Designing a minibinder against a Devosia plasmid stabilization protein

The target is a plasmid stabilization protein from Devosia, or possibly one domain of it: MRVHWTNRASLDLVRLEEFLSGKSQQVAARVVQALISAPNRLLEYPRAGERIEDTGEVELRRLFVDTYEIQYEVLPDQIRVARVFHMREER

The starting binder has 87 residues: MSIKEKILKKIRKKLVKKFLEAIISESDEDISSDELQKLIKLLKANKAFARSLVSNDLSDEDLKILESDEAFDDFLDELDEEVKESQ

Predicted starting complex, target first:
């Protein structure tokens, strides 16, 4: 089982890094690295996150990391990171 | 530059353009040149993350060309150059 990042989730990270680095590059680097690393724990516990309403074929869940939310899909062979949000972002 | 090096560079440029086109076309919103540059910086800093992302948009045959760390690093460097030149 592997962690896969969608193009959209990767852009979410880029935009978050840009926002944080405007305030502190050190904070931005720390937060981005924590968010990249956080889904690895889901390889052992895929359903640790809270389930989001079922959209059909794919099991969607959210994992909270500090003030950030990672939305991910549980697939047979992978954890697929779909989105990354700051807690104040509209969902 | 040798003929082999010219062929490898041409192949690398083709894969870079293919990946960039996939990223841009899959975005729900316009991606800025600055955002694209920051994405590439993030990819160069996090190789496992980068390989995962690239695997979404290139064929298995293309990925085999980038299998070695040297080839993948060259791909990322060419990607960085392409984005900077497209400003």
């Amino acid at each position: 089982m592997r962690v896969h990042w969608t193009n959209r989730a990767s852009l979410d990270l880029v935009r978050l890094e840009e926002f944080l680095s405007g305030k502190s590059q050190q904070v931005a680097a720390r937060v981005v690295q924590a968010l990249i690393s956080a889904p690895n724990r889901l390889l052992e516990y895929p359903r640790a996150g809270e389930r989001i309403e079922d959209t059909g074929e794919v099991e969607l869940r959210r994992l909270f990391v500090d003030t950030y939310e990672i939305q991910y899909e549980v697939l047979p062979d992978q954890i697929r990171v779909a989105r990354v949000f700051h807690m104040r972002e509209e969902r | 530059m040798s003929i082999k090096e010219k062929i490898l560079k041409k192949i690398r440029k083709k894969l870079v353009k293919k990946f960039l086109e996939a990223i841009i076309s899959e975005s729900d919103e316009d991606i800025s040149s600055d955002e694209l540059q920051k994405l590439i910086k993030l990819l160069k800093a996090n190789k496992a993350f980068a390989r995962s992302l690239v695997s979404n948009d290139l064929s298995d045959e293309d990925l085999k060309i980038l299998e070695s760390d040297e080839a993948f690093d060259d791909f990322l460097d060419e990607l960085d150059e392409e984005v900077k030149e497209s400003q």

The site on the target includes a strand from Arg2 to Trp5 and the helix that follows it. That helix presents polar Asn7 and Ser10, hydrophobic Leu11, Leu13 and Val14, and charged Arg8, Arg15, Glu17 and Glu18. Val32, Gln33 and Ile36 add a further helical patch.

All structures and binding effects here are model predictions, not experimental findings. Each trial makes one change to the parent sequence, meaning the best binder so far, and is judged against it.

Problem: Does E35D, in the binder's second helix, improve predicted binding, or is it a liability?

Solution: Neither; it's neutral. Glu35 packs against target Arg15 and forms a salt bridge with it, while lying near the like charge of target Glu18. The shorter aspartate loses the packing but keeps both charge interactions, suggesting that charge matters more than length here. The parent sequence stays.

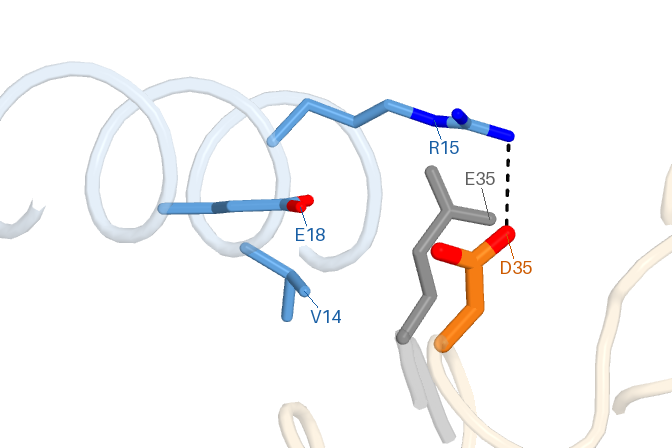
E35D is shown with target Val14, Arg15 and Glu18, with the old side chain in gray, the new one in orange and target residues in blue. Only one of the repeated predictions is pictured each time, with dashes for its possible hydrogen bonds; the discussion ignores those that don't recur across predictions.

Problem: For binding to the target, is E26N, in the loop after the binder's first helix, an upgrade or a downgrade?

Solution: A predicted upgrade. Glu26 hydrogen-bonds to target Asn7, whereas the shorter, uncharged Asn26 has no lasting contact with the target. The contacts do not explain the gain. E26N joins the parent sequence.

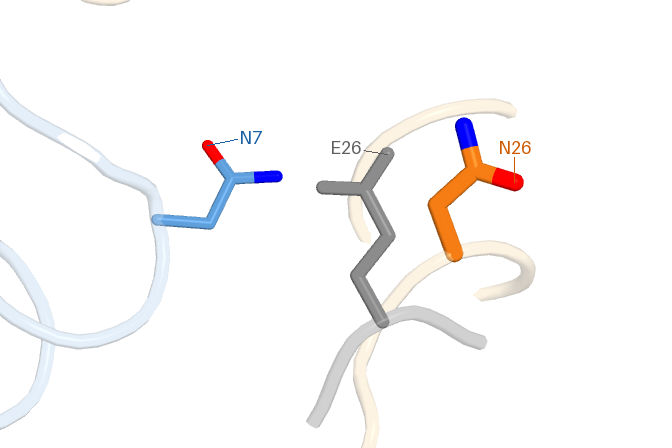
E26N is shown with target Asn7.

Problem: Would you expect E29V, in the same loop, to destabilise the binder–target complex?

Solution: No, the complex is predicted to be greatly stabilised. Glu29 forms salt bridges with target Arg8 and Arg15, while valine packs against target Arg8 and Leu11. Binder Lys38 also gains packing on target Val14, though binder Glu35 loses its salt bridge. Exposed ion pairs compete with water, so covering leucine and the nonpolar stem of arginine may be worth more. E29V is carried forward.

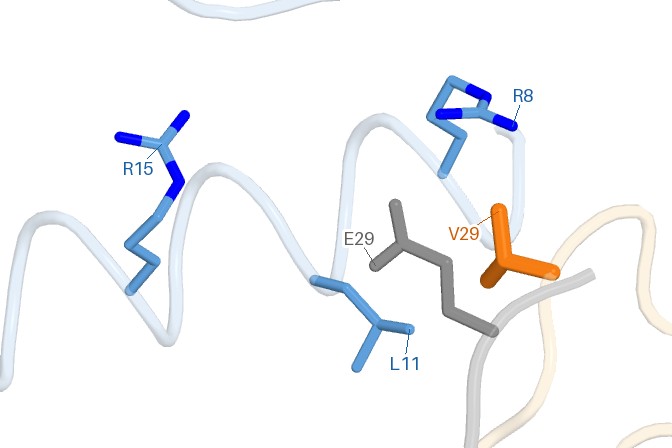
E29V is shown with target Arg8, Leu11 and Arg15.

Problem: Does I23T, in the binder's first helix, help or hinder predicted binding?

Solution: It's a serious liability. The backbone of Ile23 hydrogen-bonds to target Asn7, which Thr23 only grazes. Threonine has the same backbone atoms, so the larger hydrophobic side chain may be needed to hold this part of the binder in place. Ile23 stays.

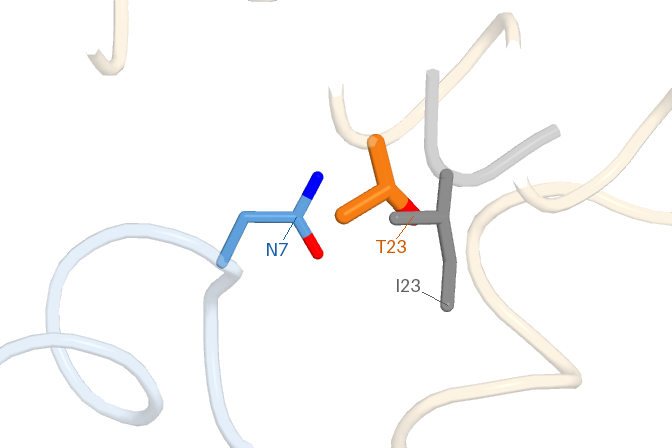
I23T is shown with target Asn7.

Problem: Is the E35K variant, which reverses a charge in the binder's second helix, an upgrade or a downgrade?

Solution: A large predicted downgrade. In the current parent sequence, Glu35 only brushes target Leu11. Lys35 makes slight contact with target Glu18, and binder Lys38 loses its packing on target Val14. Since aspartate was tolerated, the positive charge is the likely problem, perhaps because target Arg15 is nearby. The change is dropped.

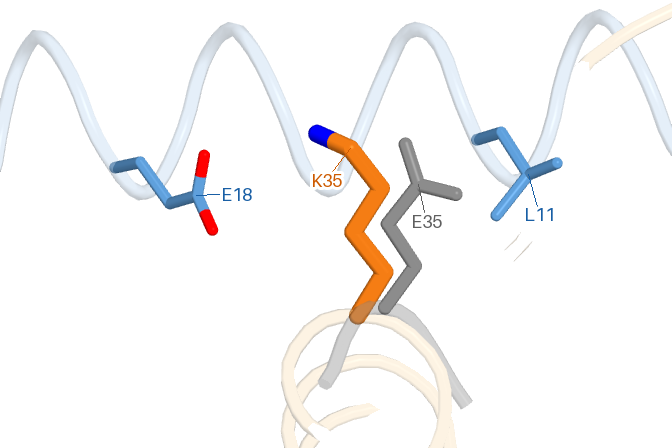
E35K is shown with target Leu11 and Glu18.

Problem: Would you expect I31V, in the loop before the binder's second helix, to destabilise the complex?

Solution: Yes, the model predicts a much less stable complex. Both side chains pack on target Leu11, but valine is a carbon smaller. Binder Val29 loses its packing on target Arg8, as does binder Lys38 on target Val14, and new polar contacts with target Arg15 apparently do not compensate. Isoleucine's extra bulk may seat the whole loop, and it is retained.

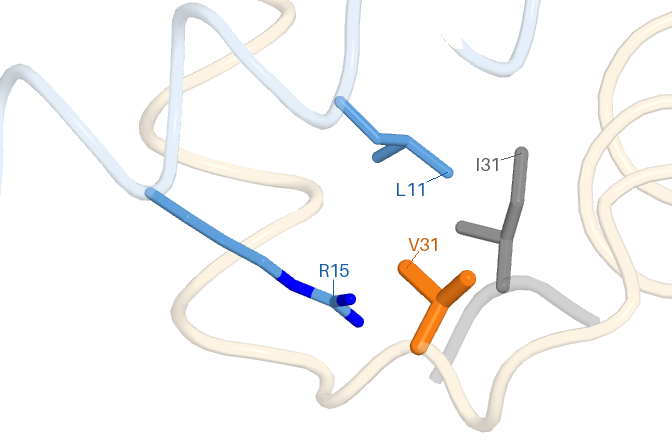
I31V is shown with target Leu11 and Arg15.

Problem: Does D28S, in that same loop, improve predicted binding, or is it a liability?

Solution: It's a major liability. Asp28 packs against target Arg8 and hydrogen-bonds to its backbone. Serine still hydrogen-bonds to that arginine but gives up the packing and the negative charge. Farther away, binder Ser52 loses its bond to the backbone of target Val3. A hydrogen bond alone seems a poor substitute for aspartate's fit, so Asp28 stays.

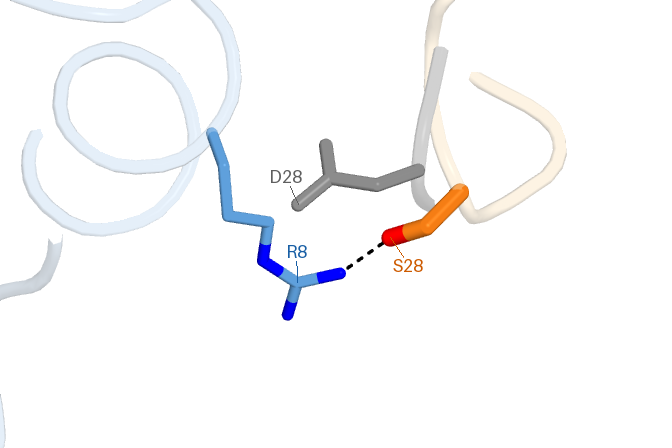
D28S is shown with target Arg8, with the old binder laid onto the new pose.

Problem: For binding to the target, is L39V, in the binder's second helix, an upgrade or a downgrade?

Solution: A predicted downgrade. Leu39 packs on target Val14, while valine hardly reaches target Leu11 and Val14. The shorter side chain probably leaves this hydrophobic patch underfilled, and valine is also less suited to a helix. The parent sequence is unchanged.

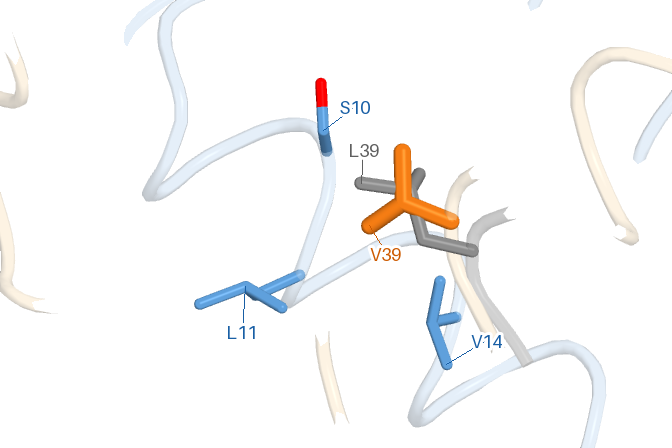
L39V is shown with target Ser10, Leu11 and Val14.

Problem: Would you expect V29K, in the binder's loop, to destabilise the complex?

Solution: Yes, and by a wide margin in the prediction. Valine's packing on target Arg8 and Leu11 gives way to a glancing contact with Arg8. Lysine also brings a positive charge toward arginine. With valine ahead of both glutamate and lysine, this position appears to prefer a compact hydrophobic group. Val29 stays.

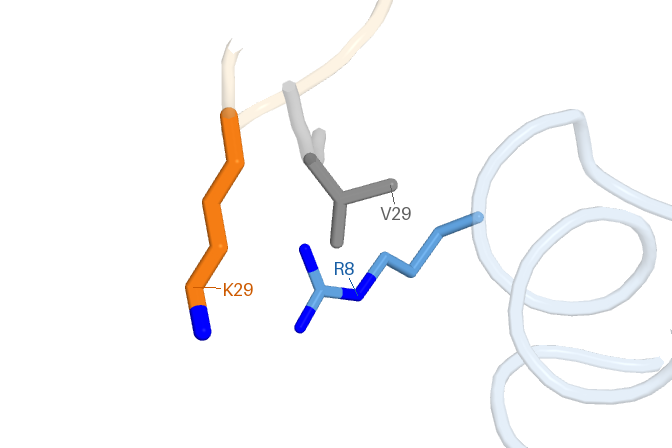
V29K is shown with target Arg8, with the old binder laid onto the new pose.

Problem: Does D28E, which lengthens an acidic side chain in the binder's loop, improve predicted binding or harm it?

Solution: It harms it. Asp28 packs on target Arg8 and bonds to the arginine's backbone, whereas Glu28 bonds to Arg8 through its own backbone and loses the packing. The penalty is smaller than with serine, which suggests that charge helps but aspartate's length matters too. The change is not kept.

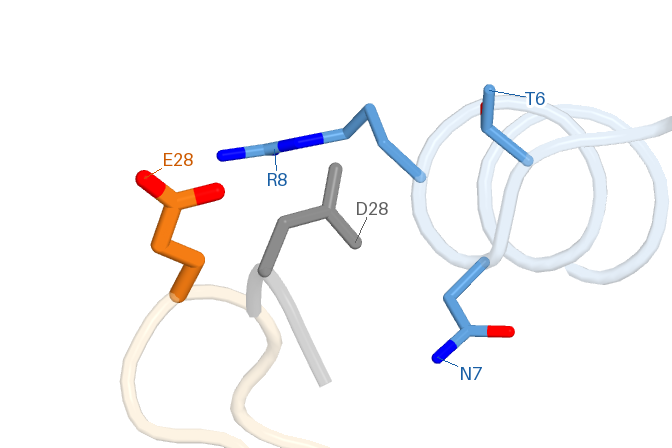
D28E is shown with target Thr6, Asn7 and Arg8.

Problem: Is the L42A variant, altered in the binder's second helix, an upgrade or a downgrade?

Solution: A steep predicted downgrade. Leu42 packs on target Leu13 and Val14. With alanine, the model cannot place the binder reliably, so there are no new contacts to interpret. A methyl group is probably too small to replace this hydrophobic anchor. Leu42 stays.

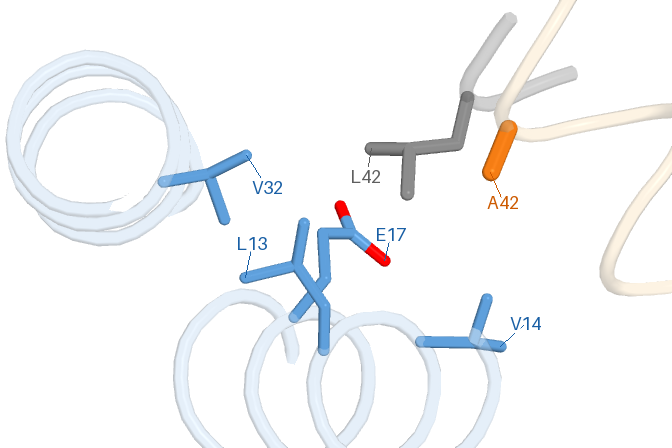
L42A is shown with target Leu13, Val14, Glu17 and Val32.

Problem: Would you expect L42D, at the same binder position, to destabilise the complex?

Solution: Yes, it is predicted to be severely destabilised, and again the binder's placement is uncertain. Aspartate would put a charge where leucine meets target Leu13 and Val14, near acidic target Glu17. Both replacements remove hydrophobic bulk, the likely common cause. The parent sequence stands.

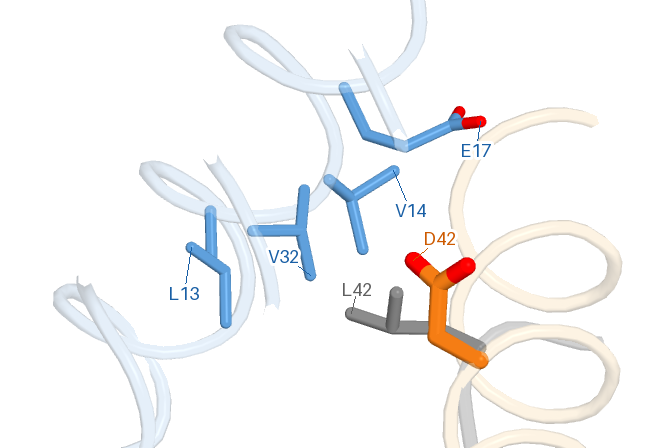
L42D is shown with target Leu13, Val14, Glu17 and Val32, with the variant laid onto the earlier design's pose.

Problem: Does L53V, in the binder's third helix, improve predicted binding, or is it a liability?

Solution: It improves it greatly. Leu53 only skims target Trp5 and Ser10, but Val53 packs on Trp5. Binder Glu35 also gains packing on target Leu11 and Arg15 and recovers its salt bridge with Arg15, although some contacts elsewhere are lost. The compact valine may let the binder settle more snugly against the tryptophan. L53V enters the parent sequence.

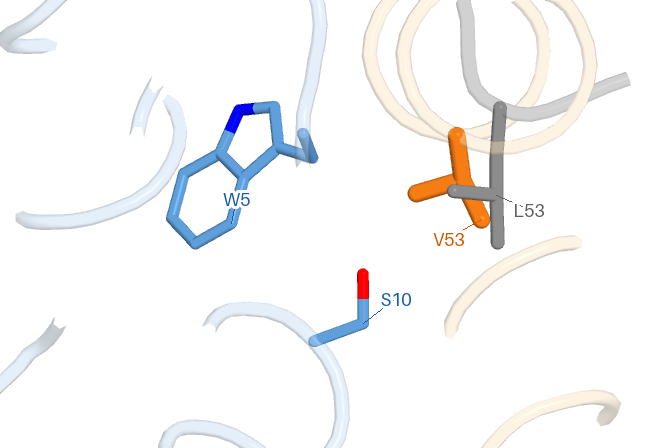
L53V is shown with target Trp5 and Ser10.

Problem: For binding to the target, is N56H, also in the binder's third helix, an upgrade or a downgrade?

Solution: Neither; the model sees a sideways move. Asn56 packs on target Trp5. Histidine keeps that contact and extends to target Thr6, while the backbone of binder Ser55 gains a hydrogen bond to target His4. There seems to be room for a ring but little reward for it. Asn56 stays.

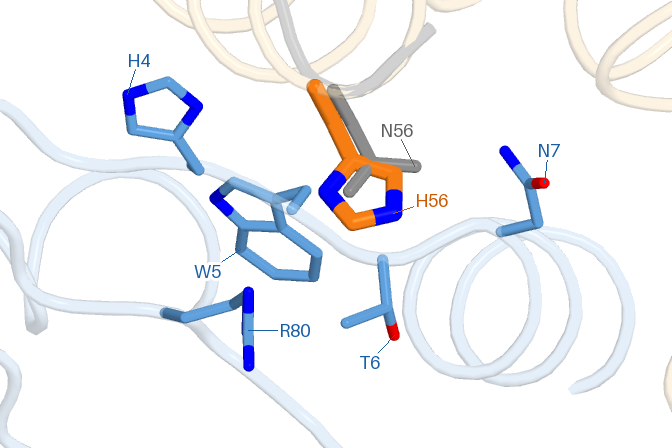
N56H is shown with target His4, Trp5, Thr6, Asn7 and Arg80.

Problem: Would you expect N46F, in the loop between the binder's second and third helices, to destabilise the complex?

Solution: Yes, the prediction is for strong destabilisation. Asn46 lightly touches target Gln33 and Ile36. With phenylalanine the binder takes a different pose, and the ring finds no consistent target contact. It may be too bulky here, or the loop may rely on asparagine for its shape. The change is discarded.

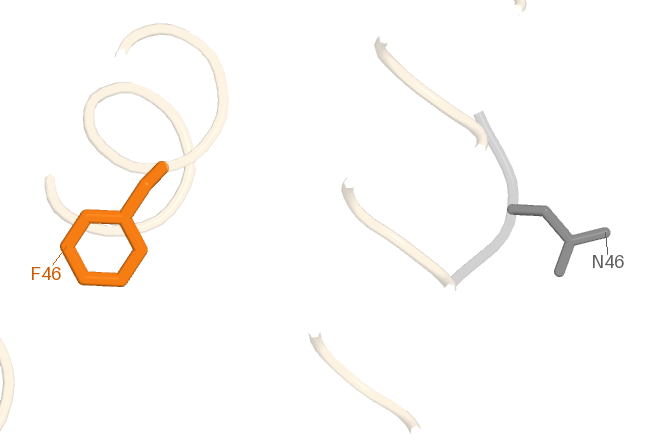
N46F is shown with the old binder laid onto the new pose and no target residue close enough to draw.

Problem: Does L39M, in the binder's second helix, help predicted binding, or is it a liability?

Solution: It's a liability. Leu39 packs on target Val14, and methionine reaches target Ser10 and Leu11 as well, so lost contact does not explain the result. Ordering a flexible side chain may carry a cost. As valine also fares worse, leucine's particular shape seems to fit best, and it stays.

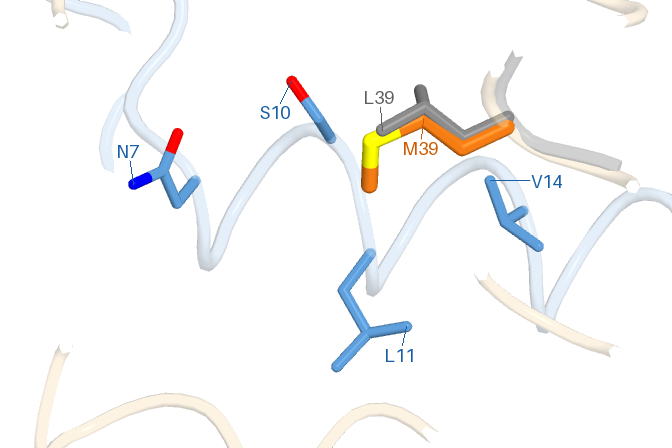
L39M is shown with target Asn7, Ser10, Leu11 and Val14.

Problem: Is S52G, in the binder's third helix, an upgrade or a downgrade?

Solution: Neither; predicted binding is about the same. Ser52 packs on target Val3 and hydrogen-bonds to its backbone. Glycine loses these contacts but keeps the backbone-to-backbone bond with target Trp5, and binder Asn26 gains a bond to target Asn7. The serine side chain appears dispensable, but the parent sequence keeps it.

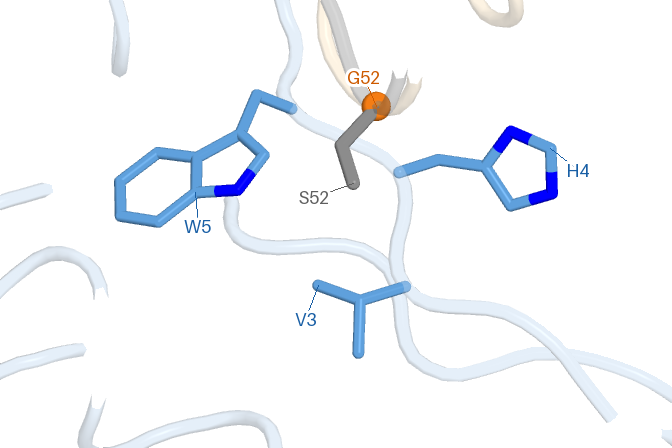
S52G is shown with target Val3, His4 and Trp5.

Problem: Would you expect K64E, in the binder's fourth helix, to destabilise the complex?

Solution: No, predicted stability stays about the same. Neither lysine nor glutamate makes steady contact with the target, which probably explains why reversing the charge matters so little. Lys64 stays.

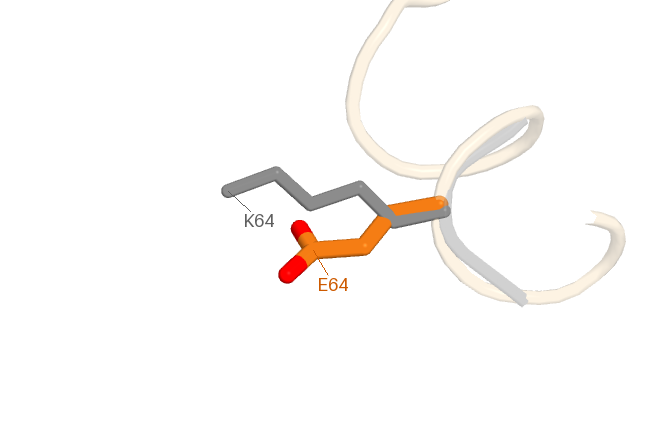
K64E is shown with no target residue close enough to draw.

Problem: Does N26E, which restores the binder's original loop residue, improve predicted binding, or is it a liability?

Solution: Neither; it's neutral. Asn26 only brushes target Asn7, and glutamate restores the hydrogen bond to no clear benefit. Asparagine's earlier advantage does not reappear now that Val29 and Val53 are present, so it may depend on the surrounding sequence. Asn26 stays.

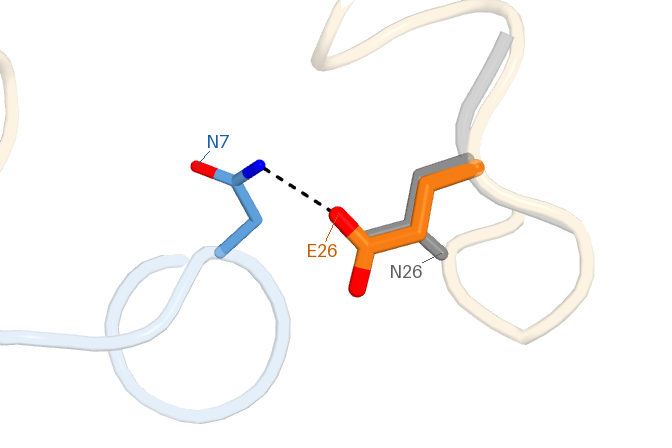
N26E is shown with target Asn7.

The best design overall carries E26N, E29V and L53V: MSIKEKILKKIRKKLVKKFLEAIISNSDVDISSDELQKLIKLLKANKAFARSVVSNDLSDEDLKILESDEAFDDFLDELDEEVKESQ

It is predicted to bind far better than the starting binder, and its interface is modelled with confidence.

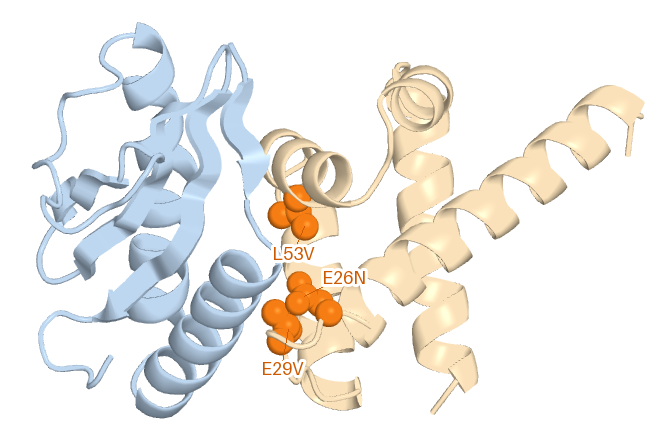
The final complex is shown with the target in pale blue, the binder in pale orange and the side chains that differ from the start as orange spheres.

The predictions favor well-fitted hydrophobic side chains along the target's helix: isoleucine at binder position 31 against target Leu11, leucine at 39 against target Val14, and leucine at 42 against target Leu13 and Val14. Compact valines suit binder position 29, beside target Arg8, and 53, against target Trp5. Binder Ile23 is worth preserving. Binder Phe49 packs on target Trp5, Leu13 and Ile36, though no trial tests it.

Among the binder's polar positions, the predictions favor aspartate at 28 near target Arg8, an acidic residue at 35 near target Arg15, and asparagine over phenylalanine at 46. Positions 26, 52, 56 and 64 tolerate the alternatives tried in the final design. The changes to avoid are lysine at 29 or 35, smaller side chains at 23, 31, 39 or 42, a charge at 42, and longer side chains at 28 or 39. In these models, a close fit appears to count for more than an added contact.